# Designing a minibinder against a DUF222 domain-containing protein

The target is a DUF222 domain-containing protein.

Target sequence: MNAMVRPRGGAAIGVLEDLDPVEAAAVLYLRLWCDGAGAQLQVQRDFDRTLGTAHGETALGSLQQLCRLCAEHGRRPLMRHGVGCRCLGADEACFAHFVAAASEPDSEDAILIATLLVRPDLAPCLVDAARTLGLALRRMAIAERRAPTDRLH

Starting binder sequence: MSVEEIGRELKKKFGDLPKIEAYPWGGLVVLVFIFEVNGFEKIVAVAANLETSEEKFLRQAERFTTLGPLTEEQKETLKKIYKYLQELLSR

The predicted pose of the binder on its target:
């Protein structure tokens, strides 16, 4: 019996700390968004704080669109771990890679991953949402690295 | 030949083993192959045109697949599909 007979989208394949910042953020915000209205407000606050209201609303809309398309038109449910879990699931890794790939110009990887996730007539819409989110998360990662300018101790 | 016609020809040649979907994307044909594996569907995605080598085609298939790595049987099937696809694209 080989591993291909039983792969599961929720199977742990690594740890969050090994992901680059954009990928790690993609997993964390996917988990938060799927946890319900309270966690969704936290996502909104995080995006607003770092990106400002206009860019924050755009990023929030893109995350919402990604999750809606995957839930309503996905080929199968995306499995996720809990927000506090350090383990990285296979589906979560795929989602993170997708968001990162879509933020690169002219990425063939992004369209190919999108067709693994949703029916192909929706793949361009999914890529557009992932690009918007990925660019926002990249901007947030840069801002977080520069925040230490206020360390006065 | 249109991407829709390519999809029909591939389905005719290979039947549902695997199931094949074809879509246009920026001068490429995006192909989705759906293999039945013990009651589950393994999905493989590739993008190709006339200039796509067999090596690139298979590398994409290995990278953009669900349910783990490709089996040798799946690789052999994809090679046959690649060769026929290149015939269709050259028409």
């Amino acid at each position: 019996m080989n591993a291909m007979v039983r792969p599961r989208g929720g199977a742990a394949i690594g740890v969050l700390e090994d992901l680059d910042p954009v990928e790690a953020a993609a997993v964390l915000y996917l988990r938060l968004w799927c946890d319900g209205a309270g966690a969704q407000l936290q996502v909104q606050r995080d995006f607003d704080r770092t990106l400002g209201t206009a860019h924050g609303e755009t990023a929030l809309g893109s995350l919402q669109q990604l999750c809606r398309l995957c839930a309503e038109h996905g080929r199968r449910p995306l499995m996720r771990h809990g927000v506090g879990c350090r383990c990285l699931g296979a589906d979560e890794a795929c989602f993170a890679h997708f968001v990162a790939a879509a933020s690169e110009p002219d990425s063939e990887d992004a369209i190919l991953i999108a067709t693994l996730l949703v029916r192909p007539d929706l793949a361009p819409c999914l890529v557009d949402a992932a690009r918007t989110l990925g660019l926002a998360l990249r901007r947030m990662a840069i801002a977080e690295r520069r925040a230490p300018t206020d360390r006065l101790h | 030949m249109s991407v829709e016609e390519i999809g029909r020809e591939l389905k005719k040649k290979f039947g549902d083993l695997p199931k094949i979907e074809a879509y246009p994307w920026g001068g490429l044909v995006v192909l989705v192959f759906i293999f039945e594996v013990n009651g589950f569907e393994k999905i493989v995605a590739v993008a190709a045109n006339l200039e796509t080598s067999e090596e690139k085609f298979l590398r994409q298939a290995e990278r953009f697949t669900t349910l783990g790595p490709l089996t040798e049987e799946q690789k052999e099937t994809l090679k046959k599909i690649y060769k026929y696809l290149q015939e269709l694209l050259s028409r």

All structures and binding outcomes here come from computation, and none has been measured.

## p.Arg63Ala and p.Phe64Arg

Changing these neighbouring binder residues makes predicted affinity far lower. In the parent, the starting design, Arg63 in helix 2 forms a salt bridge with target Asp109, and the loop residue Phe64 lies against target Asp109, Leu112 and Ile113. The variant cannot be placed reliably on the target. Losing a charge pair and putting a charge on a hydrophobic patch may both contribute.

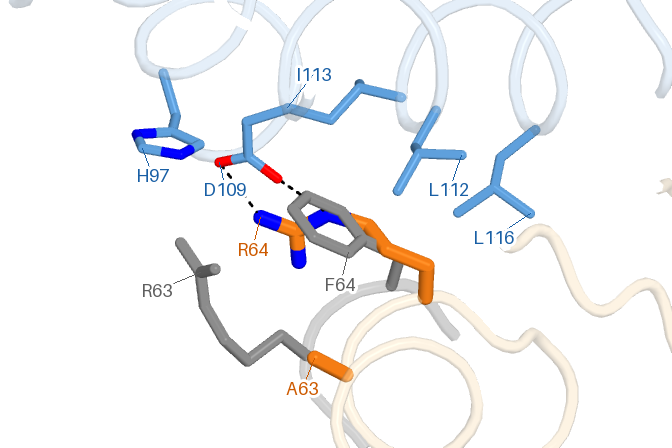
Binder changes p.Arg63Ala and p.Phe64Arg near target Asp109, Leu112 and Ile113, with old side chains gray, new ones orange and target residues blue. The close-ups each come from a single predicted structure, whose polar contacts are dashed; the description keeps to bonds found in a majority of the models.

## p.Phe40Ser and p.Ala45Leu

With these changes in strand 3, the binder is predicted to bind worse. Ser40 gives up a marginal contact with target Val5. Leu45 presses against target Leu112, Thr115 and Leu116, which alanine only grazes. The binder shifts, however, and its Ile43 leaves target Arg75 and Leu116, suggesting that leucine is too bulky here.

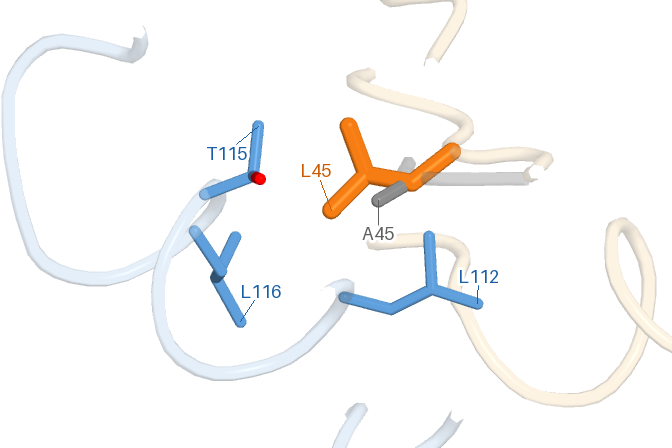
Binder change p.Ala45Leu beside target Leu112, Thr115 and Leu116.

## p.Gln60Met and p.Leu67Val

This variant, altered in helix 2 and the following loop, comes out behind in the prediction. Binder Gln60 hydrogen-bonds to target Glu108 and rests on Leu112; methionine cannot donate that bond and hardly reaches the leucine. Val67 meets target Arg6, but the pose moves, and binder Leu28 and Lys56 also lose Glu108.

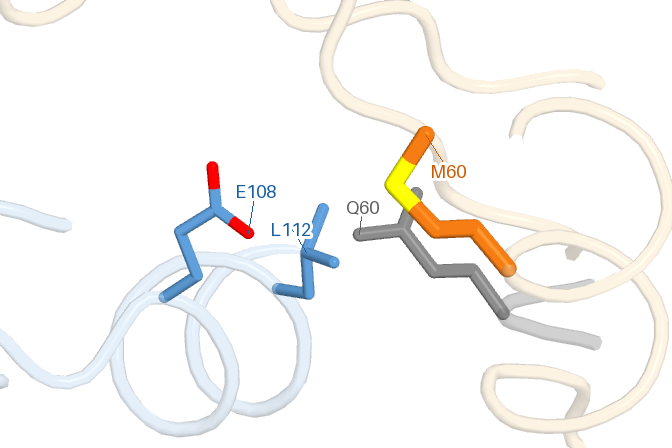
Binder change p.Gln60Met near target Glu108 and Leu112.

## p.Val30Asn, p.Val44Met and p.Leu67Ile

Together these changes have a large negative predicted effect, and no dependable binding arrangement emerges. In the parent, Val30 in strand 2 brushes target Leu112 and Thr115, while Val44 and Leu67 make no lasting target contact. Polar asparagine may suit this hydrophobic surface poorly, or the changes may disturb the binder's sheet.

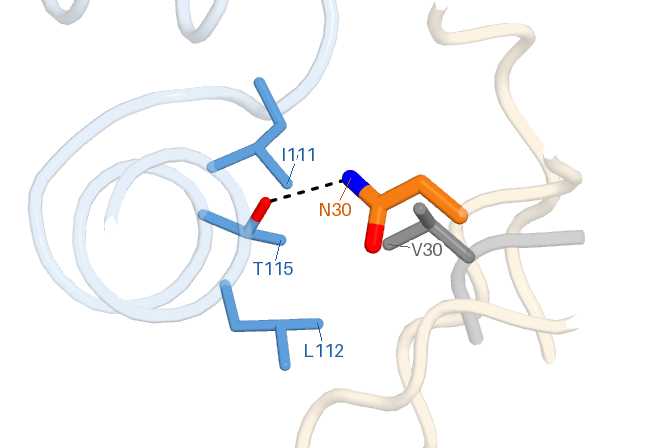
Binder change p.Val30Asn near target Ile111, Leu112 and Thr115.

## p.Asn38Trp and p.Phe64Tyr

Predicted affinity is lower with this pair of loop changes. Binder position 38 stays clear of the target either way. Tyr64 keeps the phenylalanine's contacts and adds a hydrogen bond to target Asp109, so the contacts do not explain the decline.

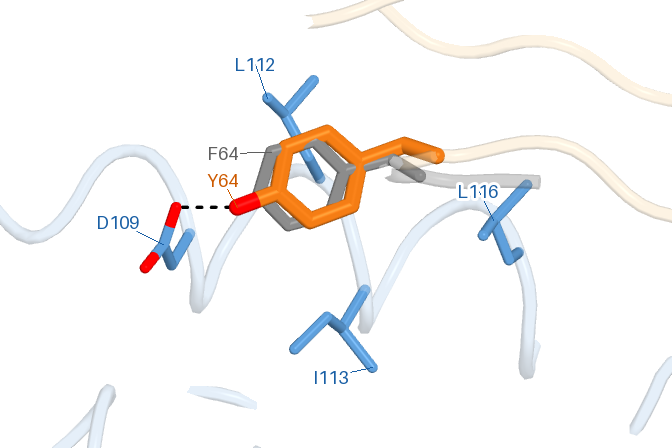
Binder change p.Phe64Tyr beside target Asp109, Leu112 and Ile113.

## p.Ala45Leu and p.Phe64Tyr

Combining leucine in strand 3 with the loop tyrosine gives a variant predicted to bind worse. Leu45 meets target Leu112 and Leu116, while Tyr64 bonds to Asp109 and reaches Met4. The pose again shifts, separating binder Ile43 from target Arg75. Both Leu45 variants share this loss, consistent with crowding.

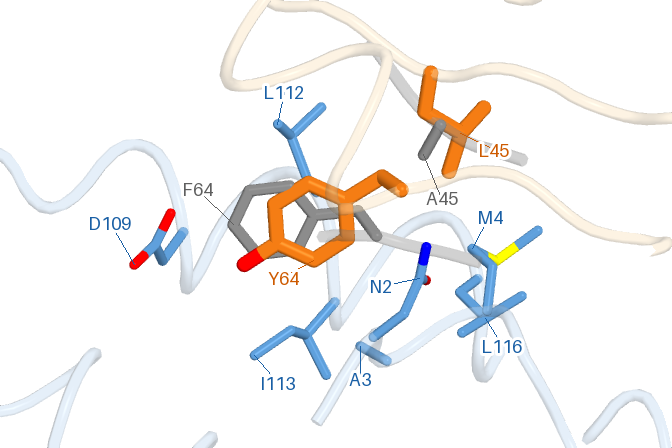
Binder changes p.Ala45Leu and p.Phe64Tyr near target Met4, Asp109, Leu112 and Leu116.

## p.Tyr23Phe and p.Gly26Arg

These changes, in strand 1 and the next loop, come out ahead in the prediction, and the variant becomes the parent. Tyr23 rests on target Pro120, whereas Phe23 also reaches Ile111, Thr115 and Pro124. Binder Val30 and Val32 settle against target Ile111 and Thr115, respectively. Removing the hydroxyl plausibly lets the ring sit deeper in this largely nonpolar patch. Arg26 lies near the like-charged target Arg131, making it the less obvious contributor, though neither change is tested alone.

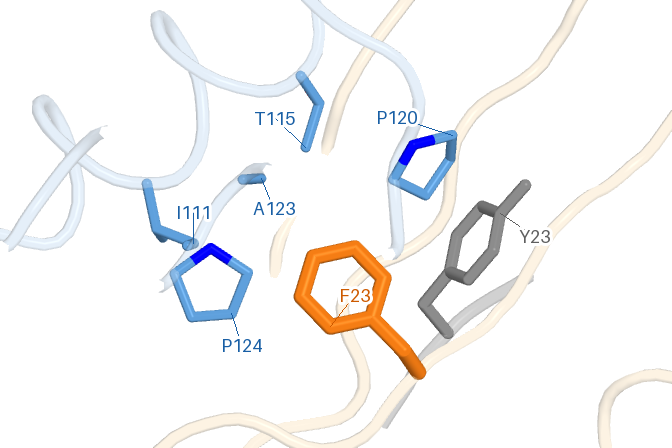
Binder change p.Tyr23Phe among target Ile111, Thr115, Pro120 and Pro124.

## p.Val46Phe, p.Phe64Asn and p.Thr66Lys

The binder is predicted to bind far worse with these changes, and its position becomes uncertain. Asn64 removes the ring covering target Leu112 and Ile113, a likely cost. Val46 in strand 3 and Thr66 in the loop only skim target Leu112 and Leu116, respectively, but their larger replacements could also interfere.

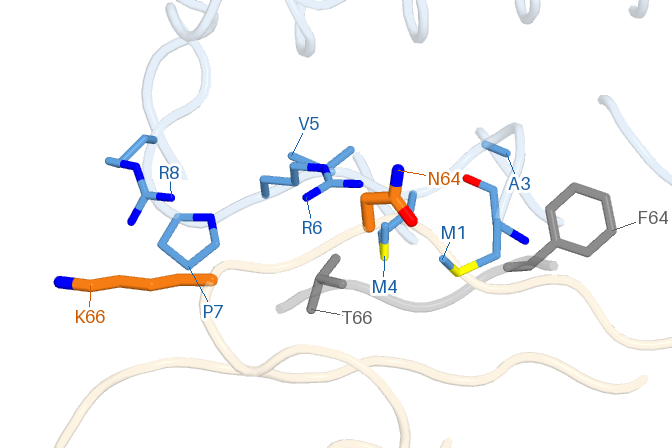
Binder changes p.Phe64Asn and p.Thr66Lys, laid onto the parent's pose, with target Met1 and Ala3 through Arg8.

## p.Ala47Pro and p.Leu67Ala

This pair falls far behind in the prediction. Pro47 touches target Leu112 more firmly than alanine does, while Ala67 loses faint contacts with target Val5, Arg6 and Pro7. Elsewhere, binder Phe23, Val30 and Lys56 lose target Pro124, Ile111 and Glu108, respectively. Proline lacks a backbone amide hydrogen and may distort strand 3, which could explain such scattered losses.

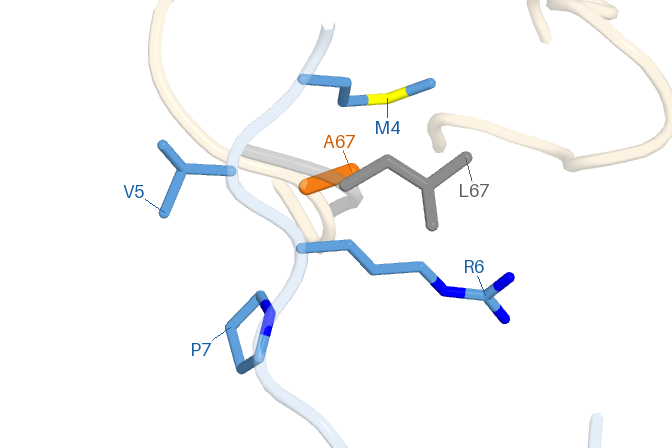
Binder change p.Leu67Ala near target Val5, Arg6 and Pro7.

## p.Glu21Leu, p.Leu28Pro and p.Gly68Tyr

Predicted affinity is essentially unchanged by these changes, so the parent stays. Leu21 in strand 1 rests on target Pro120, as glutamate does. Pro28 in strand 2 nearly loses target Glu108, while the loop's Tyr68 finds target Val5. Small gains and losses may cancel.

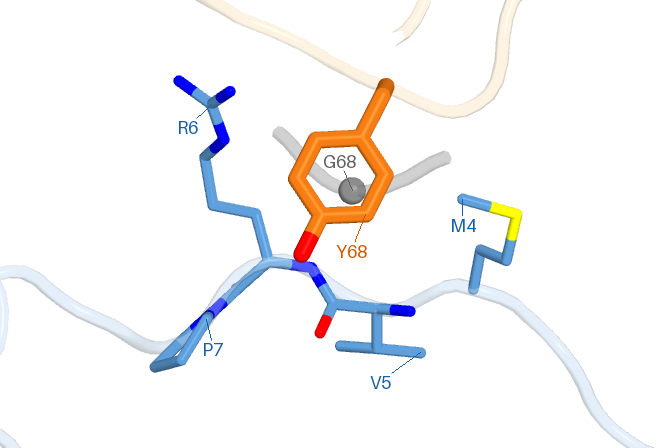
Binder change p.Gly68Tyr near target Met4, Val5 and Arg6.

## p.Leu28Lys, p.Thr66Asp and p.Tyr84Phe

The predicted effect of these changes is positive, and all carry forward into the new parent. Lys28 turns simple packing against target Glu108 into a salt bridge, although binder Lys56 loses its own bridge there. Asp66 pairs with target Arg76, binder Glu41 makes a backbone hydrogen bond with that arginine, and binder Arg26 now meets target Asp106. Phe84 in helix 3 makes no steady target contact. Better charge matching is a reasonable explanation.

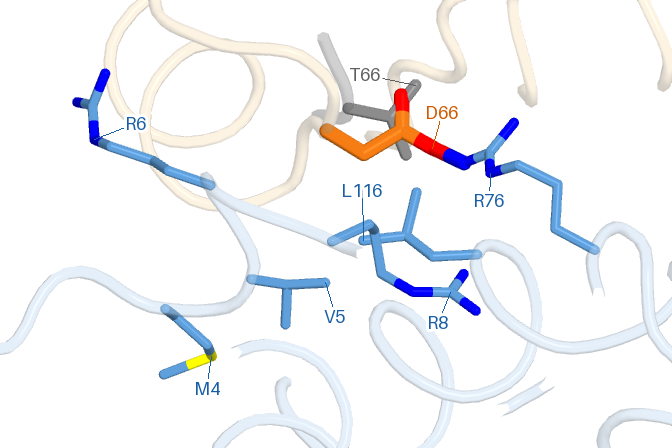
Binder change p.Thr66Asp near target Arg8, Arg76 and Leu116.

## p.Arg26Ser and p.Asp66Gln

Neutralizing these loop residues lowers predicted affinity. Ser26 loses the salt bridge to target Asp106, and Gln66 trades the bridge to target Arg76 for packing on Leu116. Binder Glu41 also loses its bond with Arg76. The new packing apparently does not compensate.

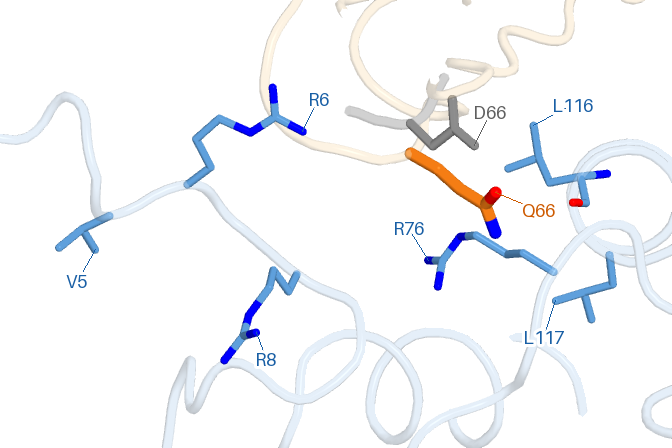
Binder change p.Asp66Gln near target Arg76 and Leu116.

## p.Arg26Leu, p.Lys28Leu and p.Asp66Gln

Stripped of these charges, the variant is predicted to bind worse. Leu26 and Leu28 still touch target Asp106 and Glu108 but cannot pair with their charges. Gln66 leaves target Arg76 and hydrogen-bonds to the Leu116 backbone. Binder Lys56 recovers its bridge to Glu108, seemingly too little to offset the losses.

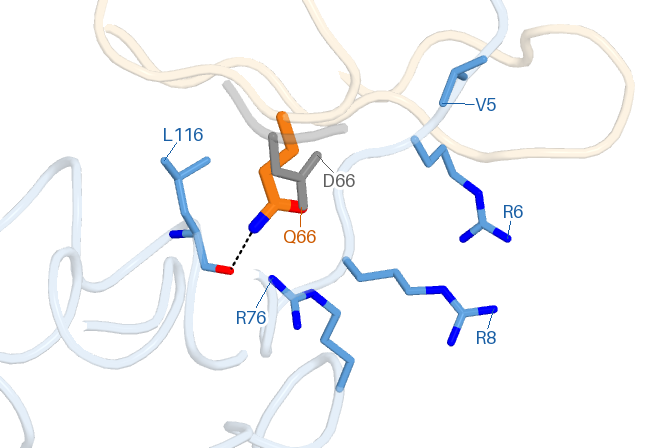
Binder change p.Asp66Gln with target Arg8, Arg76 and Leu116.

## p.Arg26Met, p.Glu41Arg and p.Asp66Leu

This combination comes out about level in the prediction and is not kept. Met26 loses target Asp106, Arg41 in strand 3 only grazes target Arg75, and Leu66 exchanges the Arg76 bridge for packing on target Leu116. The salt bridges at binder positions 26 and 66 thus appear replaceable, perhaps because leucine suits Leu116 better than glutamine does.

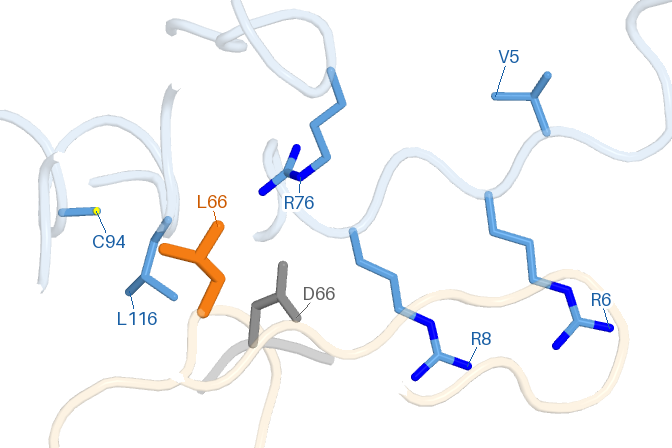
Binder change p.Asp66Leu near target Arg76 and Leu116.

## p.Lys28Arg and p.Phe40Glu

With these strand changes, predicted affinity is higher, and the variant takes over as parent. Arg28 keeps the salt bridge to target Glu108 and also packs against it, plausibly helped by its broad guanidinium group. Binder Phe23 regains target Pro124, and Glu41 moves its backbone bond to target Arg75. Binder Arg26 loses its packing on target Asp106 and again approaches Arg131. Glu40 has no lasting target contact, though an indirect contribution remains possible.

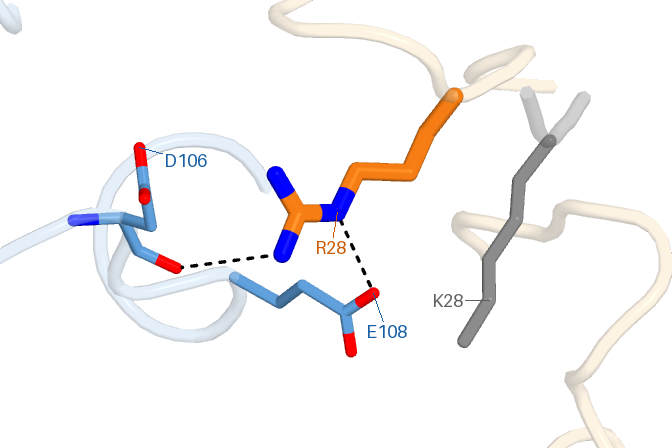
Binder change p.Lys28Arg beside target Asp106 and Glu108.

## p.Arg28Leu, p.Glu40Ser and p.Arg63Ser

These changes have a negative predicted effect, so the parent stays. Leu28 still touches target Glu108 but forms no salt bridge, and Ser63 loses the bridge to target Asp109. Position 40 remains out of contact, while binder Asp66 loses its pairing with target Arg75. Leaving the target's acidic pair less well matched is the likeliest cause.

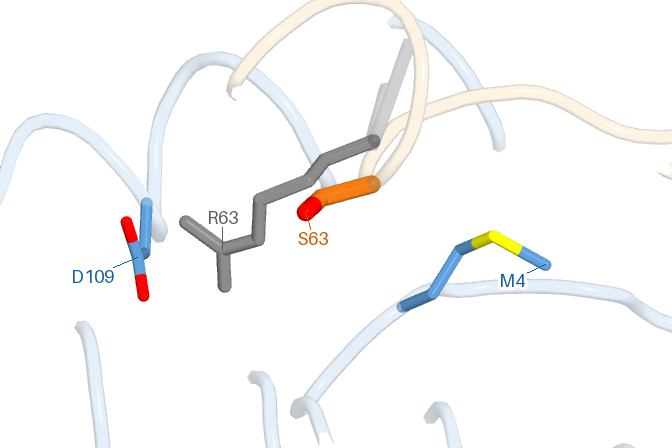
Binder change p.Arg63Ser near target Met4 and Asp109.

## What this target wants from a binder

The best design carries p.Tyr23Phe, p.Gly26Arg, p.Leu28Arg, p.Phe40Glu, p.Thr66Asp and p.Tyr84Phe. It is predicted to bind far better than the starting design, and its interface is modelled with confidence.

Final binder sequence: MSVEEIGRELKKKFGDLPKIEAFPWRGRVVLVFIFEVNGEEKIVAVAANLETSEEKFLRQAERFTDLGPLTEEQKETLKKIYKFLQELLSR

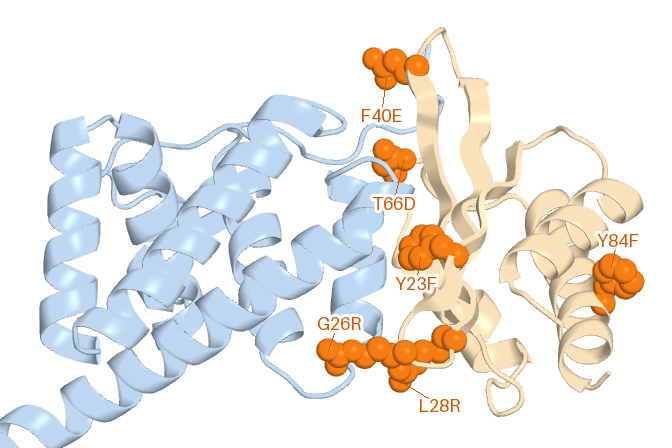
The final complex, with the target pale blue, the binder pale orange and side chains that differ from the start as orange spheres.

Every variant combines changes, so preferences at single positions are inferences. The predictions favor hydrophobic cover for the target's helical surface. Binder Phe23 lies over target Ile111, Thr115, Pro120 and Pro124, supported by binder Trp25, Val30 and Val32. Binder Ile43 covers target Thr115 and Leu116, and Phe64 covers Leu112 and Ile113.

Around this patch, they favor complementary charges and hydrogen bonds. Binder Arg28, Lys56 and Gln60 engage target Glu108, while binder Arg63 pairs with Asp109. At binder position 66, aspartate can pair with target Arg75 or Arg76, although leucine against Leu116 also appears tolerable.

The predictions argue against leucine in place of binder Ala45, proline at 47, asparagine at 30, and tyrosine or more polar residues at 64. They also disfavor giving up the polar partners of target Glu108 and Asp109. Added contacts seem worth little when they displace the ones the binder already makes.